# Point mutants of a minibinder against a DUF1493 family protein

The target was a DUF1493 family protein from Sphingobacteriaceae. Its binding site comprised a polar, largely acidic surface of helices and loops, together with a hydrophobic helix and the loop leading into it. The binder was a 91-residue minibinder with three helices. All structures and binding effects described here came from computation, not from measurement.

Target sequence: MVQIMDTRLIDLLQEYNSTDKALDENVRLYHDLNIYGDDAIELLNCFEEQFKVDLSRFCFTDYFPSEGDWILPSLFRFLTGKKPKEYKQLTLSDLNKAINISYLE

Starting binder sequence: SEEEERAAFAILFTAFLMDPDKARFTRFVLEQRAMAVEERDDLKRLLAKLQGEPGSSVTKKRIERLKRKIAIEKRRIAFYDRLLAAIKAAQ

Structure prediction before any mutation:
């Protein structure tokens, strides 16, 4: 079943796409498009406002690193033998579904 | 910020001095630097591609974001270079 994707959503994501990857329903915002930190915050604020999607229960830090996560946390994990932090995947399909139900968790 | 970078440098260099396996620490820093260089270069290639396109509102915004991301990677590389220089001077 082909999912109909909102062209406004595609345009919004493309503004933040820091890669040459094409946008399809399975594309992951952080893992594939390299969207994180302040850019991810801005994107989700625009998404919430433009599409009237309730993000009050969305846990940002589960999905996106901050701008500063690369220096100290990564090195301390390496020195202590811990794994890098793994982030949950958030896809274009997930955002489109959130538009249809009016919330994202 | 400059304050955050200064604190991070002091912590990391102290960790280097206390690490019994200094070669492993140095290799990790070199790997982080290499990843930053690769990211900077990927961003530069995309920036050059977009700058050759007709200027749309979306493209203009992407160009500005890429410039900021490139600057961030350059700062990371410079940070690692300073750390590696201090490591070399301490040996």
């Amino acid at each position: 079943m082909v999912q109909i994707m909102d062209t406004r959503l595609i345009d919004l994501l493309q503004e933040y796409n820091s890669t040459d990857k094409a946008l399809d329903e399975n594309v992951r915002l952080y893992h594939d498009l390299n969207i994180y930190g302040d850019d991810a915050i801005e994107l989700l604020n625009c998404f919430e406002e433009q599409f009237k999607v309730d993000l009050s229960r969305f846990c940002f830090t589960d999905y996106f690193p901050s701008e500063g996560d690369w220096i100290l946390p990564s090195l301390f994990r390496f020195l202590t033998g811990k794994k890098p932090k793994e982030y949950k995947q958030l896809t274009l399909s997930d955002l489109n579904k959130a538009i249809n139900i009016s919330y994202l968790e | 910020s400059e304050e955050e970078e200064r604190a991070a440098f002091a912590i990391l260099f102290t960790a280097f001095l206390m690490d019994p396996d200094k070669a492993r620490f140095t290799r990790f820093v070199l790997e982080q630097r290499a990843m930053a260089v690769e990211e900077r270069d990927d961003l530069k290639r995309l920036l050059a591609k977009l700058q050759g396109e007709p200027g749309s509102s979306v493209t203009k915004k992407r160009i500005e974001r890429l410039k900021r991301k490139i600057a961030i990677e350059k700062r990371r590389i410079a940070f690692y270079d300073r750390l590696l220089a201090a490591i070399k001077a301490a040996q």

In the starting model, binder helix 3 ran across target residues Q14 to T19 and the acidic pair D39 and E42, while helices 1 and 2 covered target L72, L75, F78 and L79. Each mutant was made from, and compared with, the best design so far, termed the baseline. Mutations always refer to the binder.

## 1. R65E

R65E sharply lowered predicted affinity and was discarded. In helix 3, binder R65 had formed salt bridges with target D39 and E42, lain against Y16, and hydrogen-bonded to Y16 and the E15 backbone. The mutant could not be placed reliably on the target, so its contacts were unknown. A carboxylate facing this acidic patch was probably repelled by it.

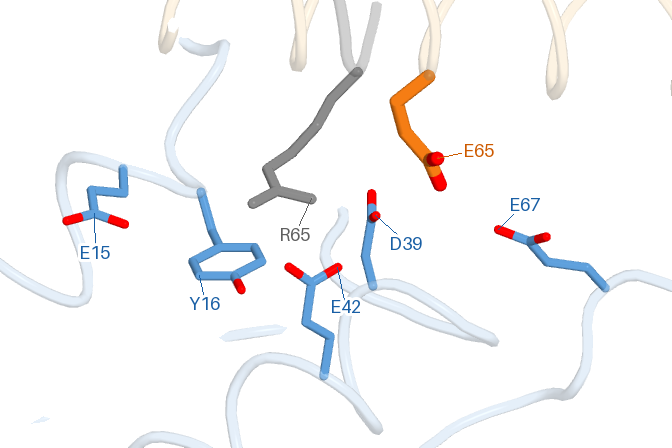
R65E beside target E15, Y16, D39, E42 and E67, with the old side chain in gray, the new one in orange and target residues in blue. Only one of the repeated predictions is pictured each time, with dashes for its possible hydrogen bonds; the text counts only contacts that most of the models share.

## 2. A36H

Variant A36H was predicted to be affinity-enhancing and became the baseline. The alanine in helix 2 had made no consistent contact, whereas histidine reached target W70, suggesting a benefit from setting a ring against the indole. Contacts also shifted elsewhere: binder Q32 gained a hydrogen bond to target S74, binder F25 met target F78, and a salt bridge to target D39 passed from binder R68 to K69. Binder A8 and K69 lost their respective contacts with target L72 and the N34 backbone.

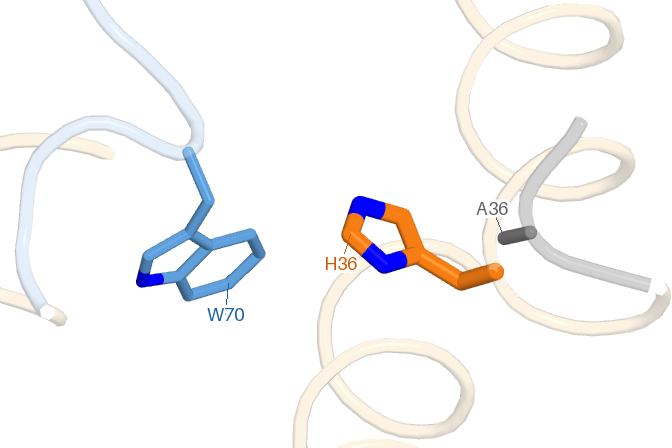
A36H shown with target W70.

## 3. A71V

A71V amounted to a neutral mutation for modelled binding and was not kept. Neither alanine nor valine at this helix 3 position engaged the target consistently, so the added methyl groups presumably had no target surface to bury.

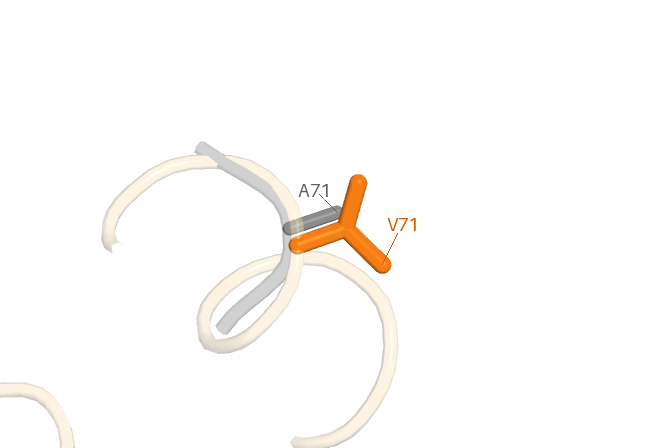
A71V, with no target residue near enough to be drawn.

## 4. R65V

Against the target, the R65V form was predicted to perform better than the baseline, and it was carried forward with A36H. Valine still lay against target Y16 but gave up arginine's salt bridges to D39 and E42 and its hydrogen bond to the E15 backbone. Neighbouring residues took over the acids: binder K61 moved its salt bridge from target E15 to E42 and also met Y16, while binder R68 paired with target D39. Binder H36 lost contact with target W70, and binder R62 lost its hydrogen bond to the target Q14 backbone.

Taken with R65E, this suggested that position 65 needed no positive charge but tolerated a negative one poorly. A compact hydrophobic group could apparently cover the tyrosine while nearby basic residues served the acids.

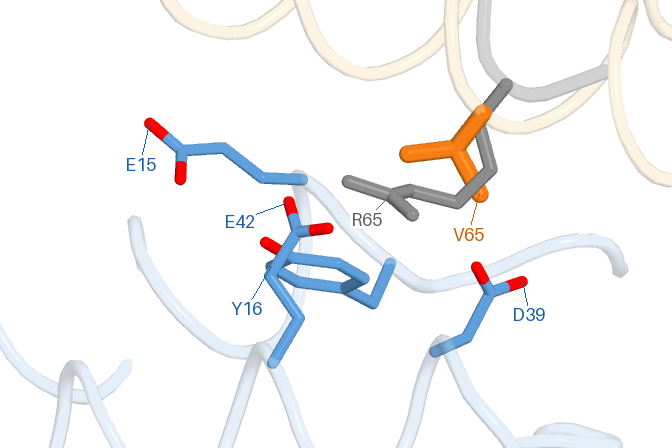
R65V shown with target E15, Y16, D39 and E42.

## 5. A15F

The computed outcome of A15F for target engagement was essentially no change, and the baseline stood. The alanine in helix 1 had only grazed target L75. Phenylalanine rested against both L75 and L79, but binder I11 lost contact with target L72, so one hydrophobic contact may have been traded for another.

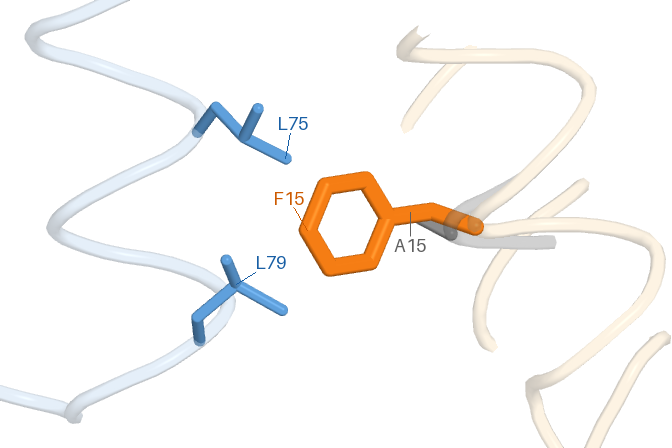
A15F shown with target L75 and L79.

## 6. R24M

R24M left predicted affinity about the same and was not adopted. Arginine and methionine both lay against target F78 from helix 2. The contact probably depended on a long aliphatic chain, which either residue could supply, more than on charge.

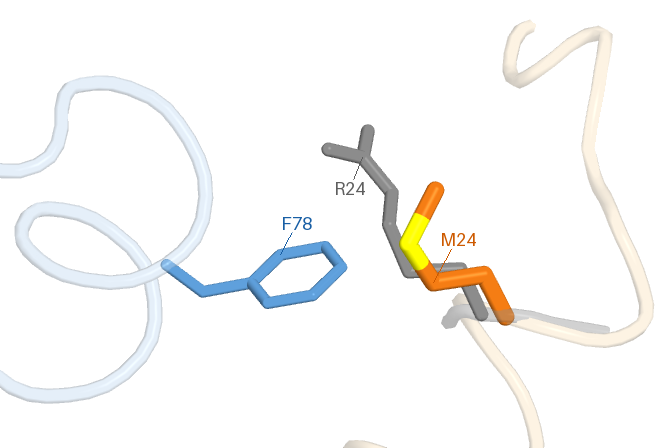
R24M shown with target F78.

## 7. F28W

Variant F28W was classed as affinity-preserving in the predictions, and phenylalanine was retained. Both rings, projecting from helix 2, covered target S74, L75 and F78. The larger indole found no new partner, and binder Q32 lost its hydrogen bond to target S74. The site appeared to accommodate extra aromatic bulk without rewarding it.

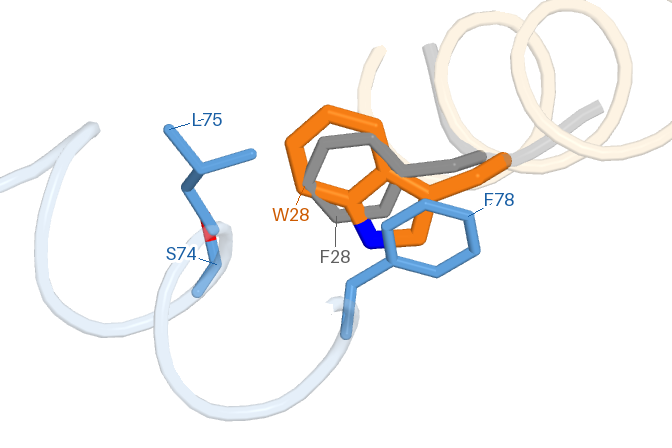
F28W shown with target S74, L75 and F78.

## 8. R62S

R62S was a major downgrade to modelled binding and was rejected. From helix 3, arginine had stretched along target Q14 and E15 and hydrogen-bonded to the loop backbone at N17 and T19. Serine made only a backbone-to-backbone hydrogen bond with target E15. Binder E39, L46 and V58 also lost contacts with target N34, S18 and D11, respectively. Serine was probably too short to reach the loop, and losing that anchor may have loosened the surrounding interface.

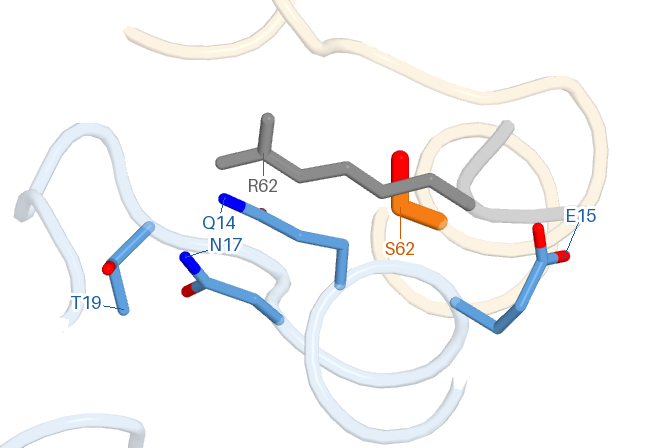
R62S shown with target Q14, E15, N17 and T19.

## 9. Q32K

The Q32K form was predicted to perform on a par with the baseline and was not kept. Lysine preserved the hydrogen bond from helix 2 to target S74 and laid its chain against I71 and S74, while binder A15 gained contact with target L75. These gains may have been offset elsewhere, as binder K61, R76 and F79 lost contacts with target Y16, the E67 backbone and I71, respectively.

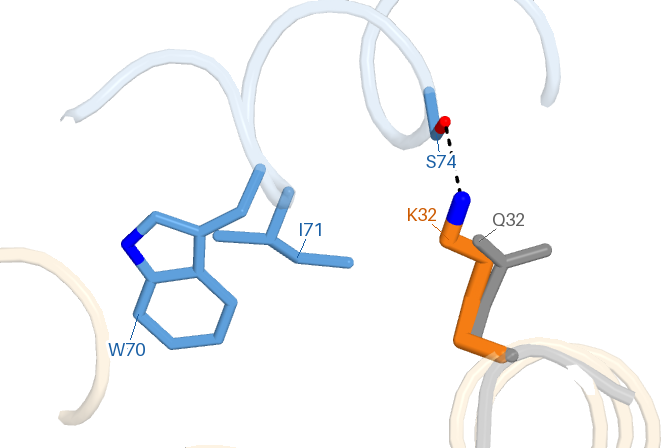
Q32K shown with target W70, I71 and S74.

## 10. R76W

For predicted engagement of the target, R76W brought no appreciable change, and arginine stayed. In helix 3, it had hydrogen-bonded to target Y36 and the E67 backbone and leaned on W70. Tryptophan instead met target G68 and I71. Binder F79 and Y80 lost contact with target W70, while binder A15 gained contact with target L75. New nonpolar burial seemed roughly to balance the lost interactions.

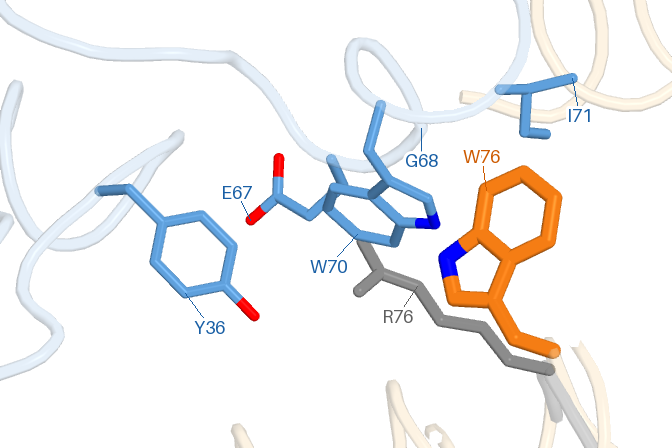
R76W shown with target Y36, E67, G68, W70 and I71.

## 11. I11L

I11L kept computed affinity roughly unchanged and was not carried forward. Isoleucine in helix 1 had contacted target L72, and leucine reached both L72 and L75. The isomers are similarly hydrophobic, and either appeared to suit this leucine-rich face.

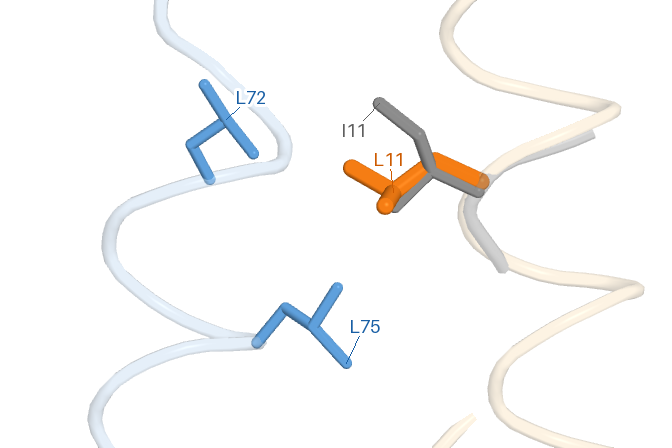
I11L shown with target L72 and L75.

## 12. R62Y

Variant R62Y was predicted to be strongly affinity-lowering and was discarded. Tyrosine lay against target E15 and N17 and kept a hydrogen bond to the N17 backbone, but lacked arginine's contact with Q14 and its bond to the T19 backbone. Binder L46 parted from target T19, and binder V58 from target D11 and Q14, although binder K69 gained a salt bridge with target D39.

Because serine and tyrosine both fared badly, bulk alone was unlikely to be the requirement. Arginine's flexible reach, charge and ability to donate hydrogen bonds across the loop offered a more plausible explanation.

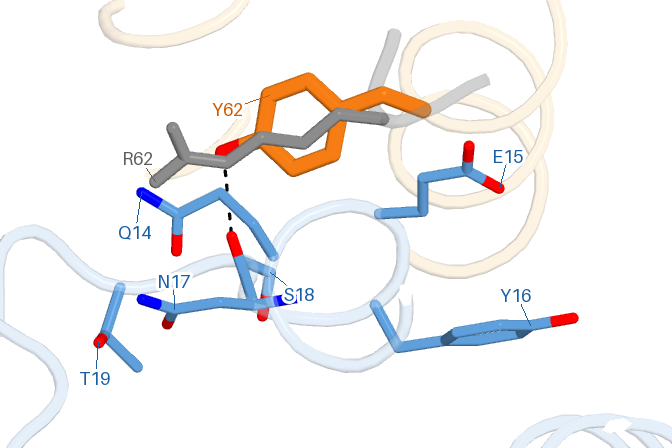
R62Y shown with target residues Q14 through T19.

## 13. D19R

D19R was best regarded as neutral for predicted binding, and the baseline was unchanged. The aspartate, in a binder loop, had only brushed target F78, whereas arginine contacted target L79. Neither had a charged partner on the target, which may explain why reversing the charge mattered little.

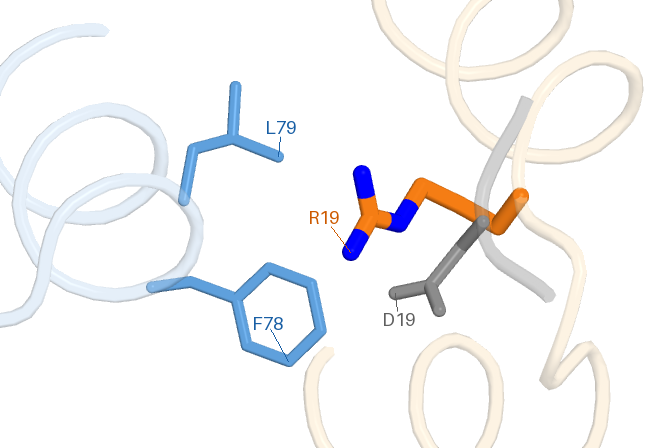
D19R shown with target F78 and L79.

## 14. R68N

Against the target, the R68N form roughly matched the baseline in modelled binding and was not adopted. Arginine in helix 3 had formed salt bridges with target D39 and E42. Asparagine made no lasting contact, while binder K69 gained a hydrogen bond to target S18. The salt bridges may have contributed little overall, as is common when water competes for charged groups.

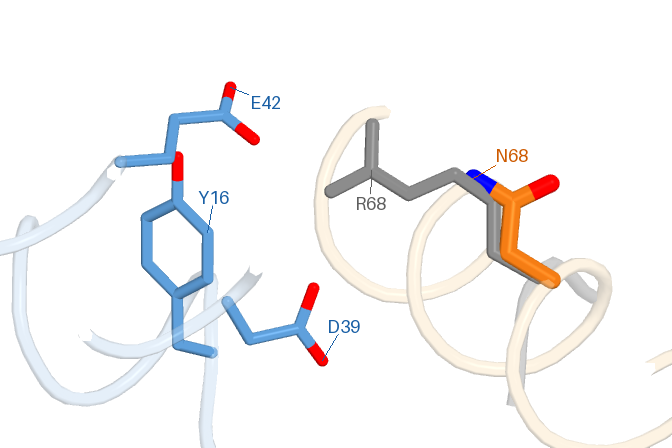
R68N shown with target Y16, D39 and E42.

## 15. E73Q

The predicted outcome of E73Q for target engagement was little or no change, so glutamate was retained. Both side chains made only marginal contact with target Y36 from helix 3. Binder R76 gained a salt bridge with target E67, but this brought no evident benefit.

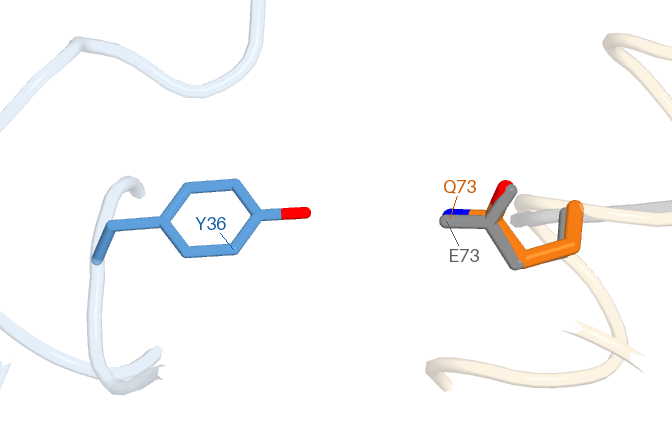
E73Q shown with target Y36.

## 16. E39Y

E39Y left expected affinity near that of the baseline and was not kept. Tyrosine preserved the hydrogen bond that glutamate had made from helix 2 to target N34, suggesting that this amide could accept a neutral or a charged partner. Binder K69 and R76 gained salt bridges with target D39 and E67, respectively, again without a net advantage.

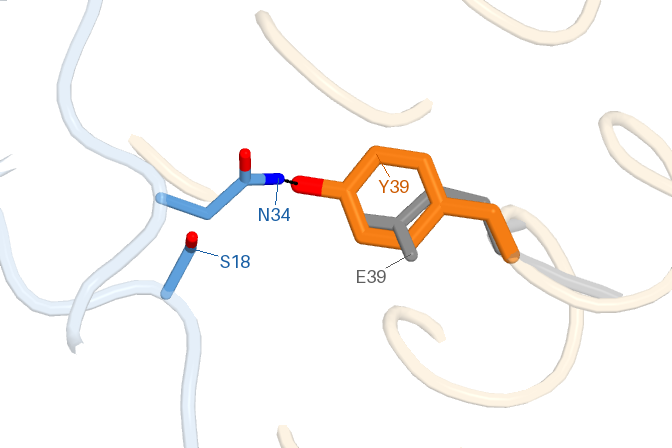
E39Y shown with target S18 and N34.

## 17. Y80L

Y80L was an upgrade to predicted binding and joined A36H and R65V in the baseline. Leucine, like tyrosine, sat against target W70 from helix 3, so the contact changes lay elsewhere. Binder A8, A15 and Q32 gained contacts with target L72, L75 and I71, respectively, while binder F79 lost contact with target I71. The smaller side chain may have let helices 1 and 2 settle closer to the target's hydrophobic helix.

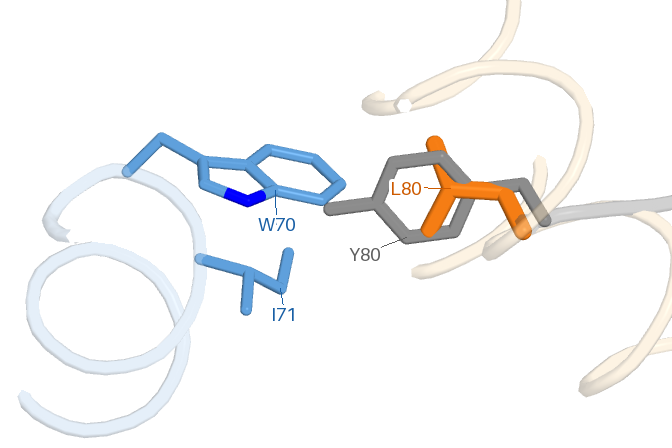
Y80L shown with target W70 and I71.

## 18. K69R

The K69R form performed on a par with the baseline in the predictions, and lysine stayed. In helix 3, lysine had lain against target S18 and Y36 and hydrogen-bonded to S18 and the N34 backbone. Arginine kept those bonds and added one to Y36, but no longer fitted closely against S18. Either long, basic donor seemed adequate here.

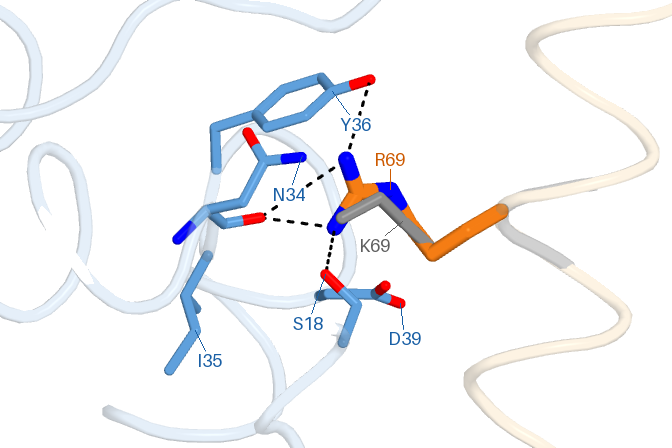
K69R shown with target S18, N34, I35, Y36 and D39.

## Final design and target preferences

The best design combined A36H, R65V and Y80L and was predicted to bind far better than the starting binder. Its interface was modelled with confidence.

Final binder sequence: SEEEERAAFAILFTAFLMDPDKARFTRFVLEQRAMHVEERDDLKRLLAKLQGEPGSSVTKKRIEVLKRKIAIEKRRIAFLDRLLAAIKAAQ

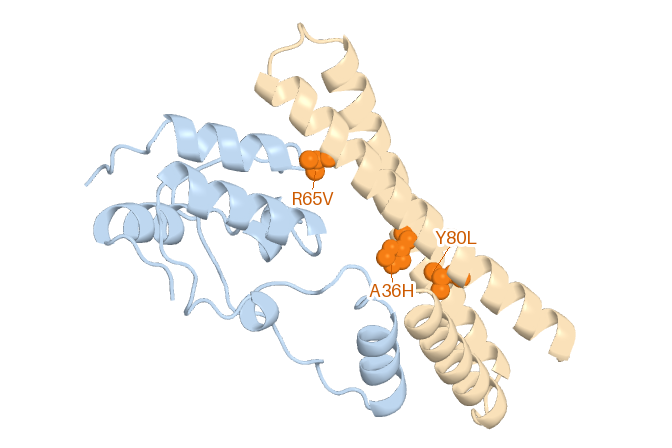
The final complex, with the target in pale blue, the binder in pale orange and side chains that differ from the start as orange spheres.

On the polar side of the site, the predictions favored arginine at binder position 62, spanning the target backbone at N17 and T19, and a compact hydrophobic residue at position 65 against target Y16. Binder L43, L46, V58 and L66 lined this region but were not varied. Basic residues at binder positions 61 and 68 met the target's acids, although R68 was replaceable. Position 69 accepted lysine or arginine, and position 39 accepted glutamate or tyrosine as a hydrogen-bond partner for target N34.

On the hydrophobic side, the predictions favored histidine over alanine at binder position 36 and leucine over tyrosine at position 80. Both adjoined target W70 in the final model, alongside binder R76 and F79. Target I71, L72, L75 and F78 were covered by aliphatic binder residues at positions 8, 11, 12 and 15, a long side chain at 24 and aromatic rings at 25 and 28, with binder Q32 bonding to target S74. Larger aromatics at binder positions 15, 28 or 76 offered no predicted gain. The changes that the predictions argued against were an acidic residue at position 65 and the replacement of R62 with a short or aromatic side chain unable to span the target loop.